# Editing a minibinder against Gene 84 protein

The target was Gene 84 protein from Caudoviricetes.

Target sequence: MFTLTATRDRDGKNTKVSASHRQILIDHLEAAASRNGLVIDQLGDGGHIYLRGEAVGTWEVSAS

Starting minibinder: DEEEEEEGEEEEGPGTVITTFTDLNPKKKNEEKSFLLRLMIDMTSGLAYSMKSLGIEKIIVNIEGRRFKFTKAKSLLRFLRRLERKYLLN

In silico complex, binder last:
């Protein structure tokens, strides 16, 4: 079981999605980000989330 | 409908997705403060659309400690639209 955690830089609040496959989480995150005008970095199992060129959050996938 | 509160015996099998929503009601509605909720609603919706092809048997939505179980994409998508209307669109 893998867990994707997306965290807002401003206050550290986060949200989580857990699924059986890591790549399912990453692929769906990337698609959802694109639909909402967000760009994500892919630095291995994590990265930054950008809104109009400004870093607004981070994401990471971990084994759970 | 398949909206069922599951207590005491939640199992994390390979066909289970769990989404946890926090900060449903940000104090101000701007893009920076609402992006997490938008992202998670859309991400969960995408997983709902792909339940059959990904072998996902159930998606559990955890909202501030309350768990809602969905075994059918239609029910989950309807639920997610209600969240979007309530917290993002007003």
């Amino acid at each position: 079981m893998f867990t994707l955690t997306a965290t807002r830089d401003r206050d550290g609040k986060n949200t989580k999605v857990s699924a059986s496959h890591r790549q399912i989480l990453i692929d769906h995150l990337e698609a959802a980000a694109s639909r909402n005008g967000l760009v994500i970095d892919q630095l291995g199992d994590g990265g930054h989330i950008y809104l109009r060129g400004e870093a607004v959050g981070t994401w990471e996938v971990s084994a759970s | 409908d398949e909206e069922e509160e599951e207590e005491g015996e939640e199992e994390e099998g390979p066909g289970t997705v769990i989404t946890t929503f926090t900060d449903l009601n940000p104090k101000k509605k701007n893009e920076e403060k609402s992006f997490l909720l938008r992202l998670m609603i859309d991400m969960t919706s995408g997983l709902a659309y792909s339940m059959k092809s990904l072998g996902i048997e159930k998606i559990i939505v955890n909202i501030e400690g309350r768990r809602f179980k969905f075994t059918k994409a239609k029910s989950l998508l309807r639920f997610l639209r209600r969240l979007e209307r309530k917290y993002l669109l007003n």

All structures here were computed, so every effect on binding is a prediction rather than a measurement.

## 1. L36Y and L47S

With L36Y and L47S in the starting binder, the modelled interface deteriorated sharply. Both leucines lay on the binder's first helix, L36 against target A6, R8, N14 and T15, and L47 against target H28. The variant could not be placed reliably on the target. Tyrosine may have crowded its site, or serine may have offered too little nonpolar surface.

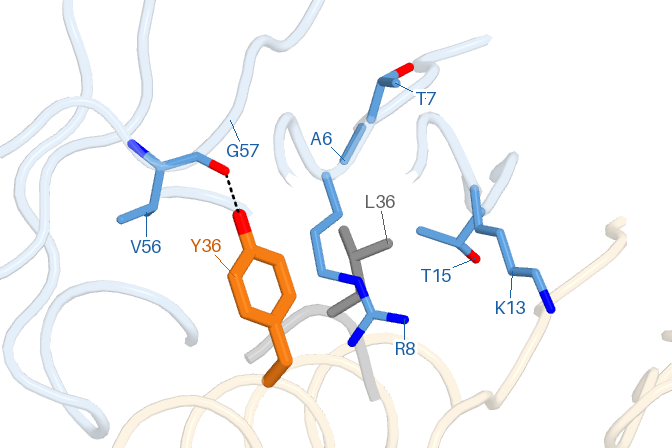
L36Y near target A6, R8 and T15, with the old side chain gray, the new one orange and target residues blue. These views use one predicted model apiece and draw its polar contacts as dashes; the text goes by what most predictions agree on, which may be fewer bonds.

## 2. D23S and L39F

D23S and L39F, again made on the starting design, caused a large deterioration. Loop residue D23 had formed salt bridges with target R8 and K13, while helical L39 had nestled against target L29, A32 and A33. No dependable pose emerged, so lost charge pairing and an oversized ring were only possible explanations.

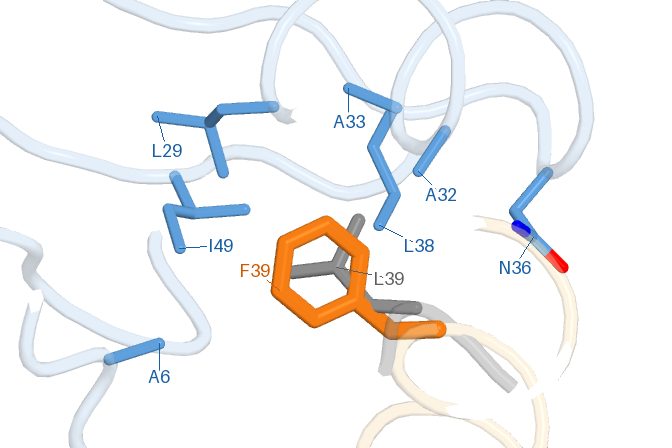
L39F among target L29, A32, A33 and L38.

## 3. T19Y and K33Q

After T19Y and K33Q, the modelled interface deteriorated badly. On the binder's first strand, tyrosine met target V17 as threonine had. On the helix, glutamine kept the backbone hydrogen bond to target R8 but gave up contact with the like-charged target R10. Binder P14 also lost its hydrogen bond to target S20, and binder D23 its packing against target K13, suggesting a wider shift in fit.

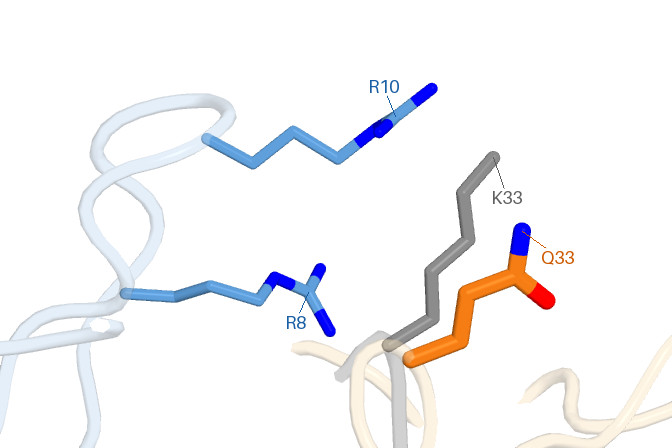
K33Q beside target R8 and R10.

## 4. M40A and D42S

The helix edits M40A and D42S improved the modelled interface, and this variant became the running best. Methionine had reached target T15, K16 and V17, whereas alanine met only T15. Serine preserved the contact with target A32 and the hydrogen bond to target N36, but lost the salt bridge to target R35.

Contacts were mostly lost elsewhere too, so they did not explain the gain. Perhaps a smaller residue at 40 let the helix settle more comfortably beside the target strand, but neither edit was tested alone.

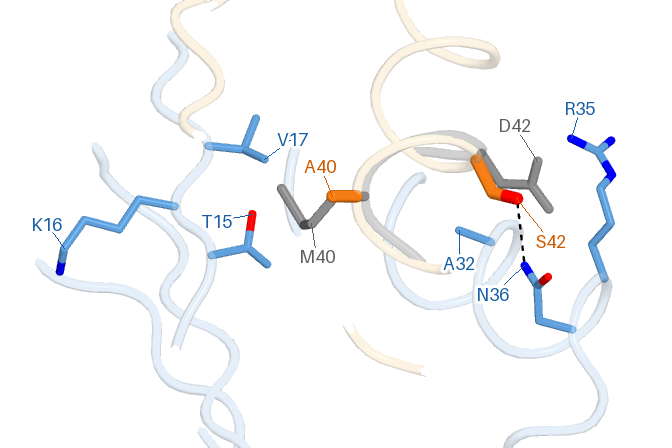
M40A and D42S with target T15, K16, V17, A32, R35 and N36.

## 5. T19W and R38N

Adding T19W and R38N to the new running best made the modelled interface deteriorate steeply. Tryptophan rested against target V17, which threonine had only grazed, and helix position 38 stayed at the fringe of target N36. These small differences left the outcome unexplained.

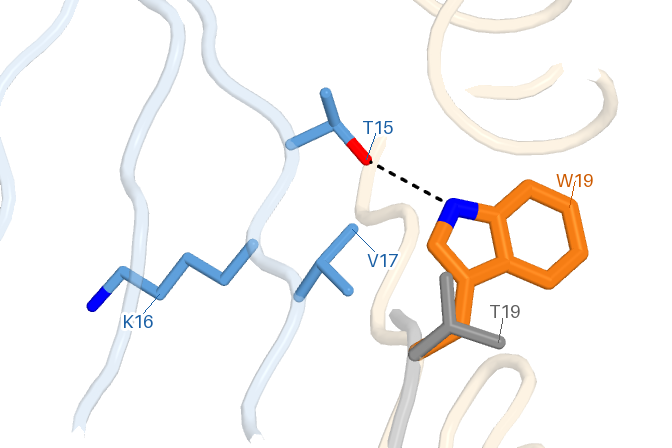
T19W alongside target T15, K16 and V17.

## 6. F35S and L36Y

F35S with L36Y brought a severe deterioration. F35 had occupied a largely nonpolar patch formed by target L38, I49, V56 and R8, while L36 lay against target A6, K13, N14 and T15. The variant had no trustworthy pose. Serine probably left that patch unfilled, and tyrosine may have fitted poorly next door.

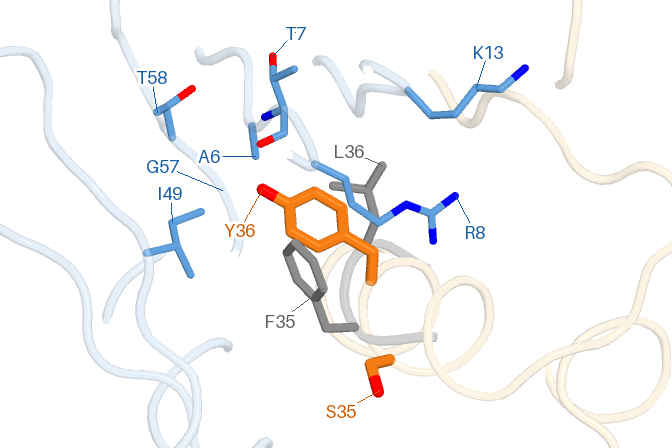
F35S and L36Y near target A6, R8, K13 and I49.

## 7. E32D, A40L, L47Y and L54K

The modelled interface deteriorated under the helix edits E32D, A40L, L47Y and L54K. The shorter D32 lost the salt bridge to target R10 and traded target V56 for L51. L40 only brushed target T15 and K16, and K54 stayed against target I24. Y47 spread beyond target H28 onto V17, A19, I24 and L25, but binder M43 lost target L25 and binder E31 lost its salt bridge to target R52. Those losses may have outweighed the broader coverage.

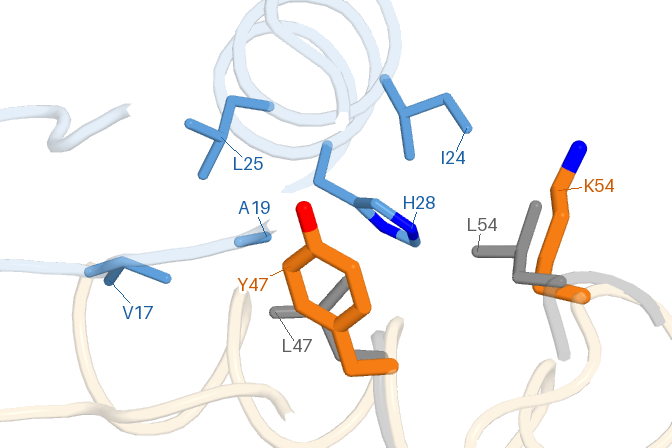
L47Y and L54K with target V17, A19, I24, L25 and H28.

## 8. I18M, F35V, G46T and S50L

Combining I18M, F35V, G46T and S50L led to a major deterioration. M18 kept the strand's backbone pairing with target S18, L50 remained marginal to target H28, and T46 gained packing against H28 and a hydrogen bond to target R35. V35, however, reached only target L38, giving up R8, I49 and V56. Losing the aromatic ring was the likeliest cause, consistent with the F35S variant.

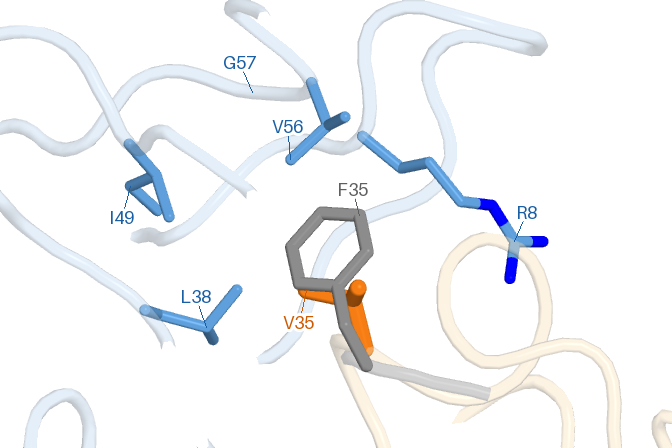
F35V facing target R8, L38, I49 and V56.

## 9. T19M, N25Q, N30H and L47N

With T19M, N25Q, N30H and L47N, the modelled interface deteriorated greatly. M19 leaned on target V17, while loop residues Q25 and H30 made little or no contact. N47 stayed against target H28 and added a hydrogen bond to it, but binder M43 again lost target L25. An amide is costly to remove from water, and the new bond may not have repaid that cost.

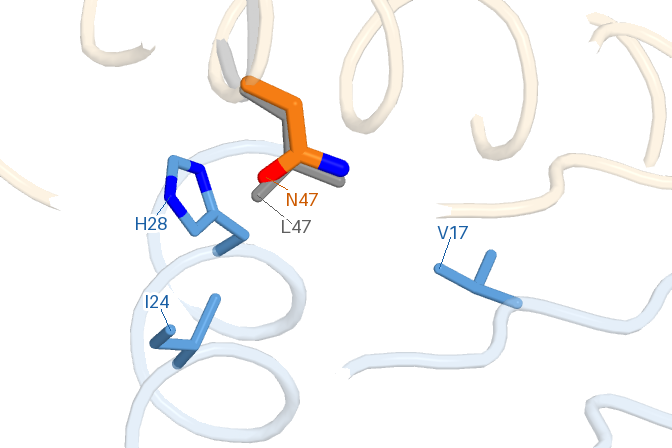
L47N near target V17, I24 and H28.

## 10. F21H, L36Y, G46L and L54F

F21H, L36Y, G46L and L54F together made the modelled interface deteriorate sharply. Loop position 21 still only skimmed target T15. L46 gained target A31, A32 and R35, and F54 reached target H28 as well as I24. Y36 picked up target R8 but lost A6 and K13. Every variant containing L36Y had fared badly, which suggested a poor fit for the ring, although other edits always accompanied it.

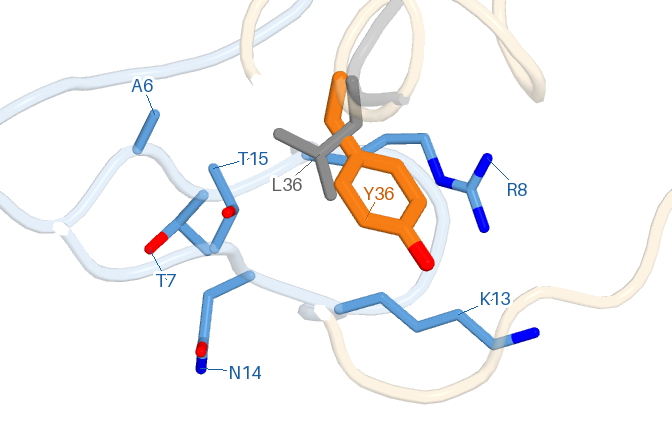
L36Y beside target A6, R8, K13, N14 and T15.

## 11. E11F and M43E

E11F and M43E produced a deterioration. Loop position 11 had no lasting target contact before or after. M43 had sat among target L4, V17, L25, H28, L29 and A32, of which glutamate retained only H28 and L29. Placing a charge in this mostly hydrophobic pocket was the probable problem.

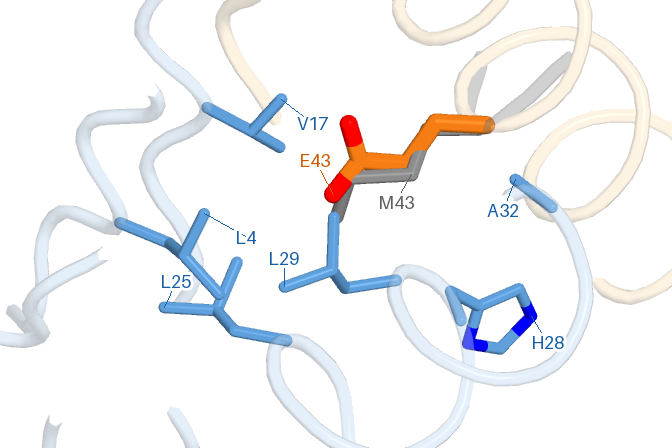
M43E among target L4, V17, L25, H28, L29 and A32.

## 12. T22P, E31L, K33E and S42D

With T22P, E31L, K33E and S42D, the modelled interface improved, and all were carried forward in the running best. E33 kept the backbone hydrogen bond to target R8 and formed a salt bridge with target R10, which binder E32 relinquished. D42, a return to the starting residue, added packing against target R35 while holding A32 and N36.

L31 stayed against target L51 without the former salt bridge to target R52. Loop residue P22 lost the hydrogen bond to target N14, and neighbouring binder D23 lost its salt bridge to target R8. Acids near the target's arginines plausibly helped, but no single edit could be credited.

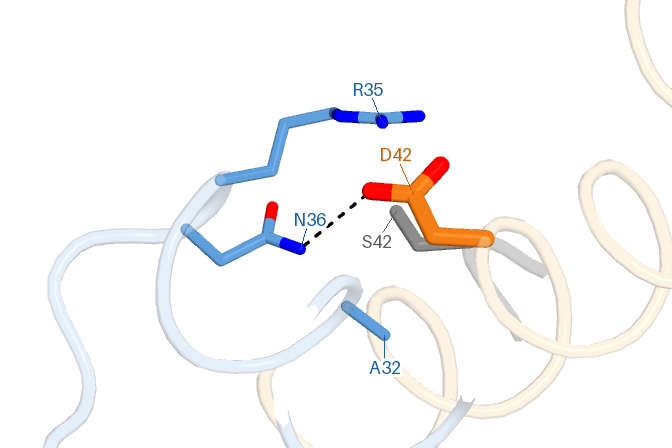
S42D next to target A32, R35 and N36.

## 13. T20E and S50R

T20E and S50R left the modelled interface essentially unchanged and were not kept. E20 added contact with target K16 and preserved the hydrogen bonds to target T15 and K16, which came from the binder's backbone and so needed no particular side chain. R50, like serine, scarcely reached target H28.

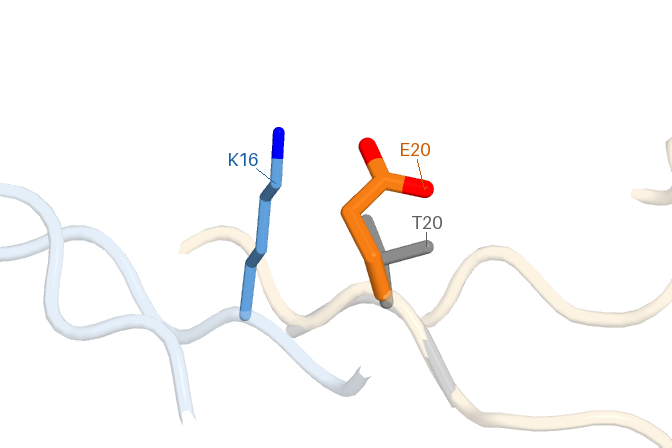
T20E beside target K16.

## 14. V17L, D23G, L36K and L54G

The binder edits V17L, D23G, L36K and L54G caused a large deterioration. Positions 17 and 23 had been peripheral, but L36 had lain against target A6, R8, K13 and N14, and L54 against target I24. No reliable arrangement was found. Lysine may have been repelled by target R8 and K13, while glycine at 54 removed a side chain and could have loosened the helix.

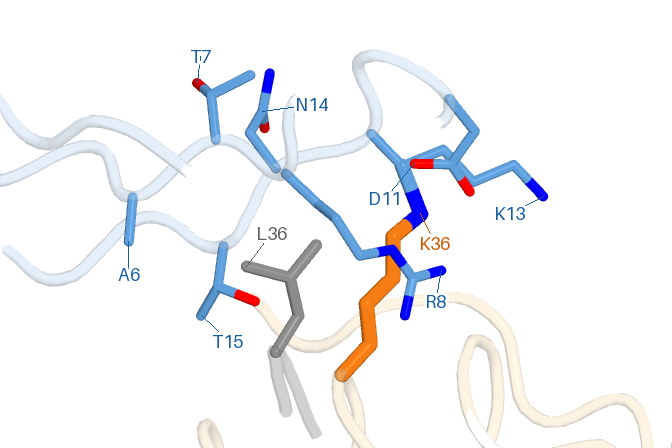
L36K near target A6, R8, K13 and N14.

## 15. T19I, E33S, R38K and A40M

After T19I, E33S, R38K and A40M, the modelled interface deteriorated. S33 lost the salt bridge to target R10, and K38 drew back from target N36. I19 gained target V17, and M40 gained target T15 and V17, while binder M43 traded target L4 for L25. The result fitted a preference for an acid at 33 or a small residue at 40, without separating them.

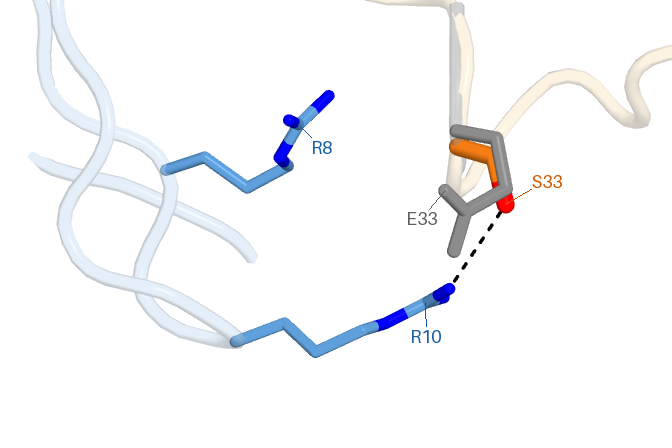
E33S with target R8 and R10.

## 16. E12P and T20E

E12P paired with T20E made no appreciable difference, so the running best stood. In its loop, proline settled against target M1, which glutamate had only grazed. E20 again added contact with target K16 over an intact backbone pairing.

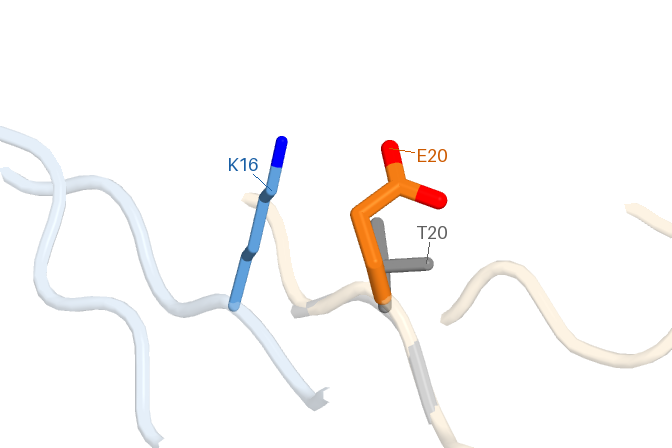
T20E alongside target K16.

## 17. G13D and L89D

Under G13D and L89D, the modelled interface held steady, and neither edit was retained. Both lay in loops, with position 13 just skimming target M1 and position 89 making no stable contact. The new charges presumably stayed in water.

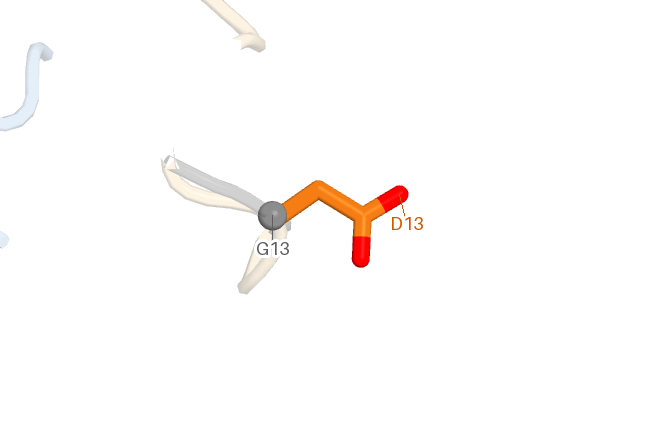
G13D, with no target residue near enough to be drawn.

## 18. T19V, K28L, T71R and L89D

T19V, K28L, T71R and L89D left the modelled interface about level with the running best, which stayed in place. Valine, shaped much like threonine and well suited to strands, made closer contact with target V17. The other edits were in loops that did not engage the target.

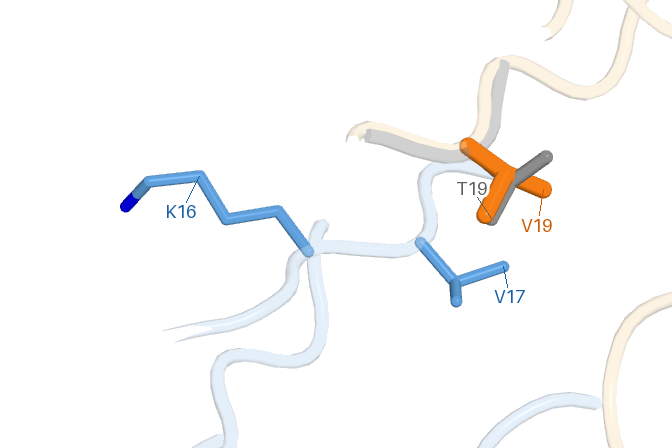
T19V near target K16 and V17.

## 19. T20E and T71R

With T20E and T71R, the modelled interface neither improved nor deteriorated, and the edits were dropped. E20 kept its backbone bonds and lay against target K16, while R71 found no partner. Across the T20E variants, that extra contact brought no evident benefit.

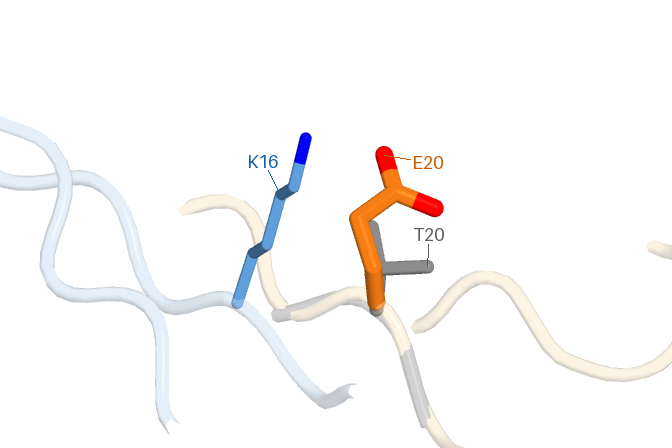
T20E next to target K16.

## The overall best design

Variant 12 was the best overall: DEEEEEEGEEEEGPGTVITTFPDLNPKKKNLEESFLLRLAIDMTSGLAYSMKSLGIEKIIVNIEGRRFKFTKAKSLLRFLRRLERKYLLN

It differed from the start by T22P, E31L, K33E and M40A, with position 42 back at aspartate. Its modelled interface was greatly improved over the starting one and was predicted with confidence.

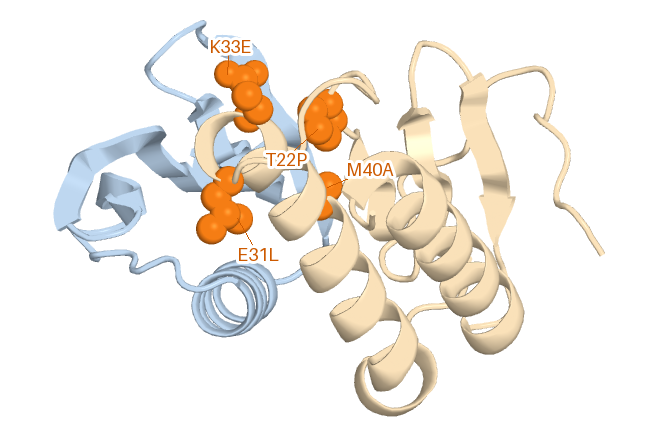
The final complex, with the target pale blue, the binder pale orange and side chains that differ from the start as orange spheres.

## What this target wants from a binder

The predictions favored a binder strand paired with the target's strand, beside a helix with a hydrophobic face. Binder I18 and T20 supplied backbone hydrogen bonds to target S18 and K16. Between them, threonine or valine suited position 19, while larger residues appeared only in variants that deteriorated.

On the helix, the favored core was an aromatic F35 against target L38, I49 and V56, leucine at 36 by target A6 and R8, leucine at 39 against target L29, A32 and A33, and methionine at 43 reaching target L4, V17 and L29. Binder L47 and L54 extended this face to target H28 and I24. Around it, the best design had a small residue at 40, an acid at 33 facing target R10, and a hydrogen-bonding aspartate at 42 by target N36, where serine also served.

Because edits came in groups, these preferences remained inferences. The predictions argued against shrinking F35, putting aromatic rings at 36 or 39, introducing charge at 36 or 43, and making 47 polar. Edits confined to the periphery changed little, and extra contacts alone were a poor guide to predicted binding.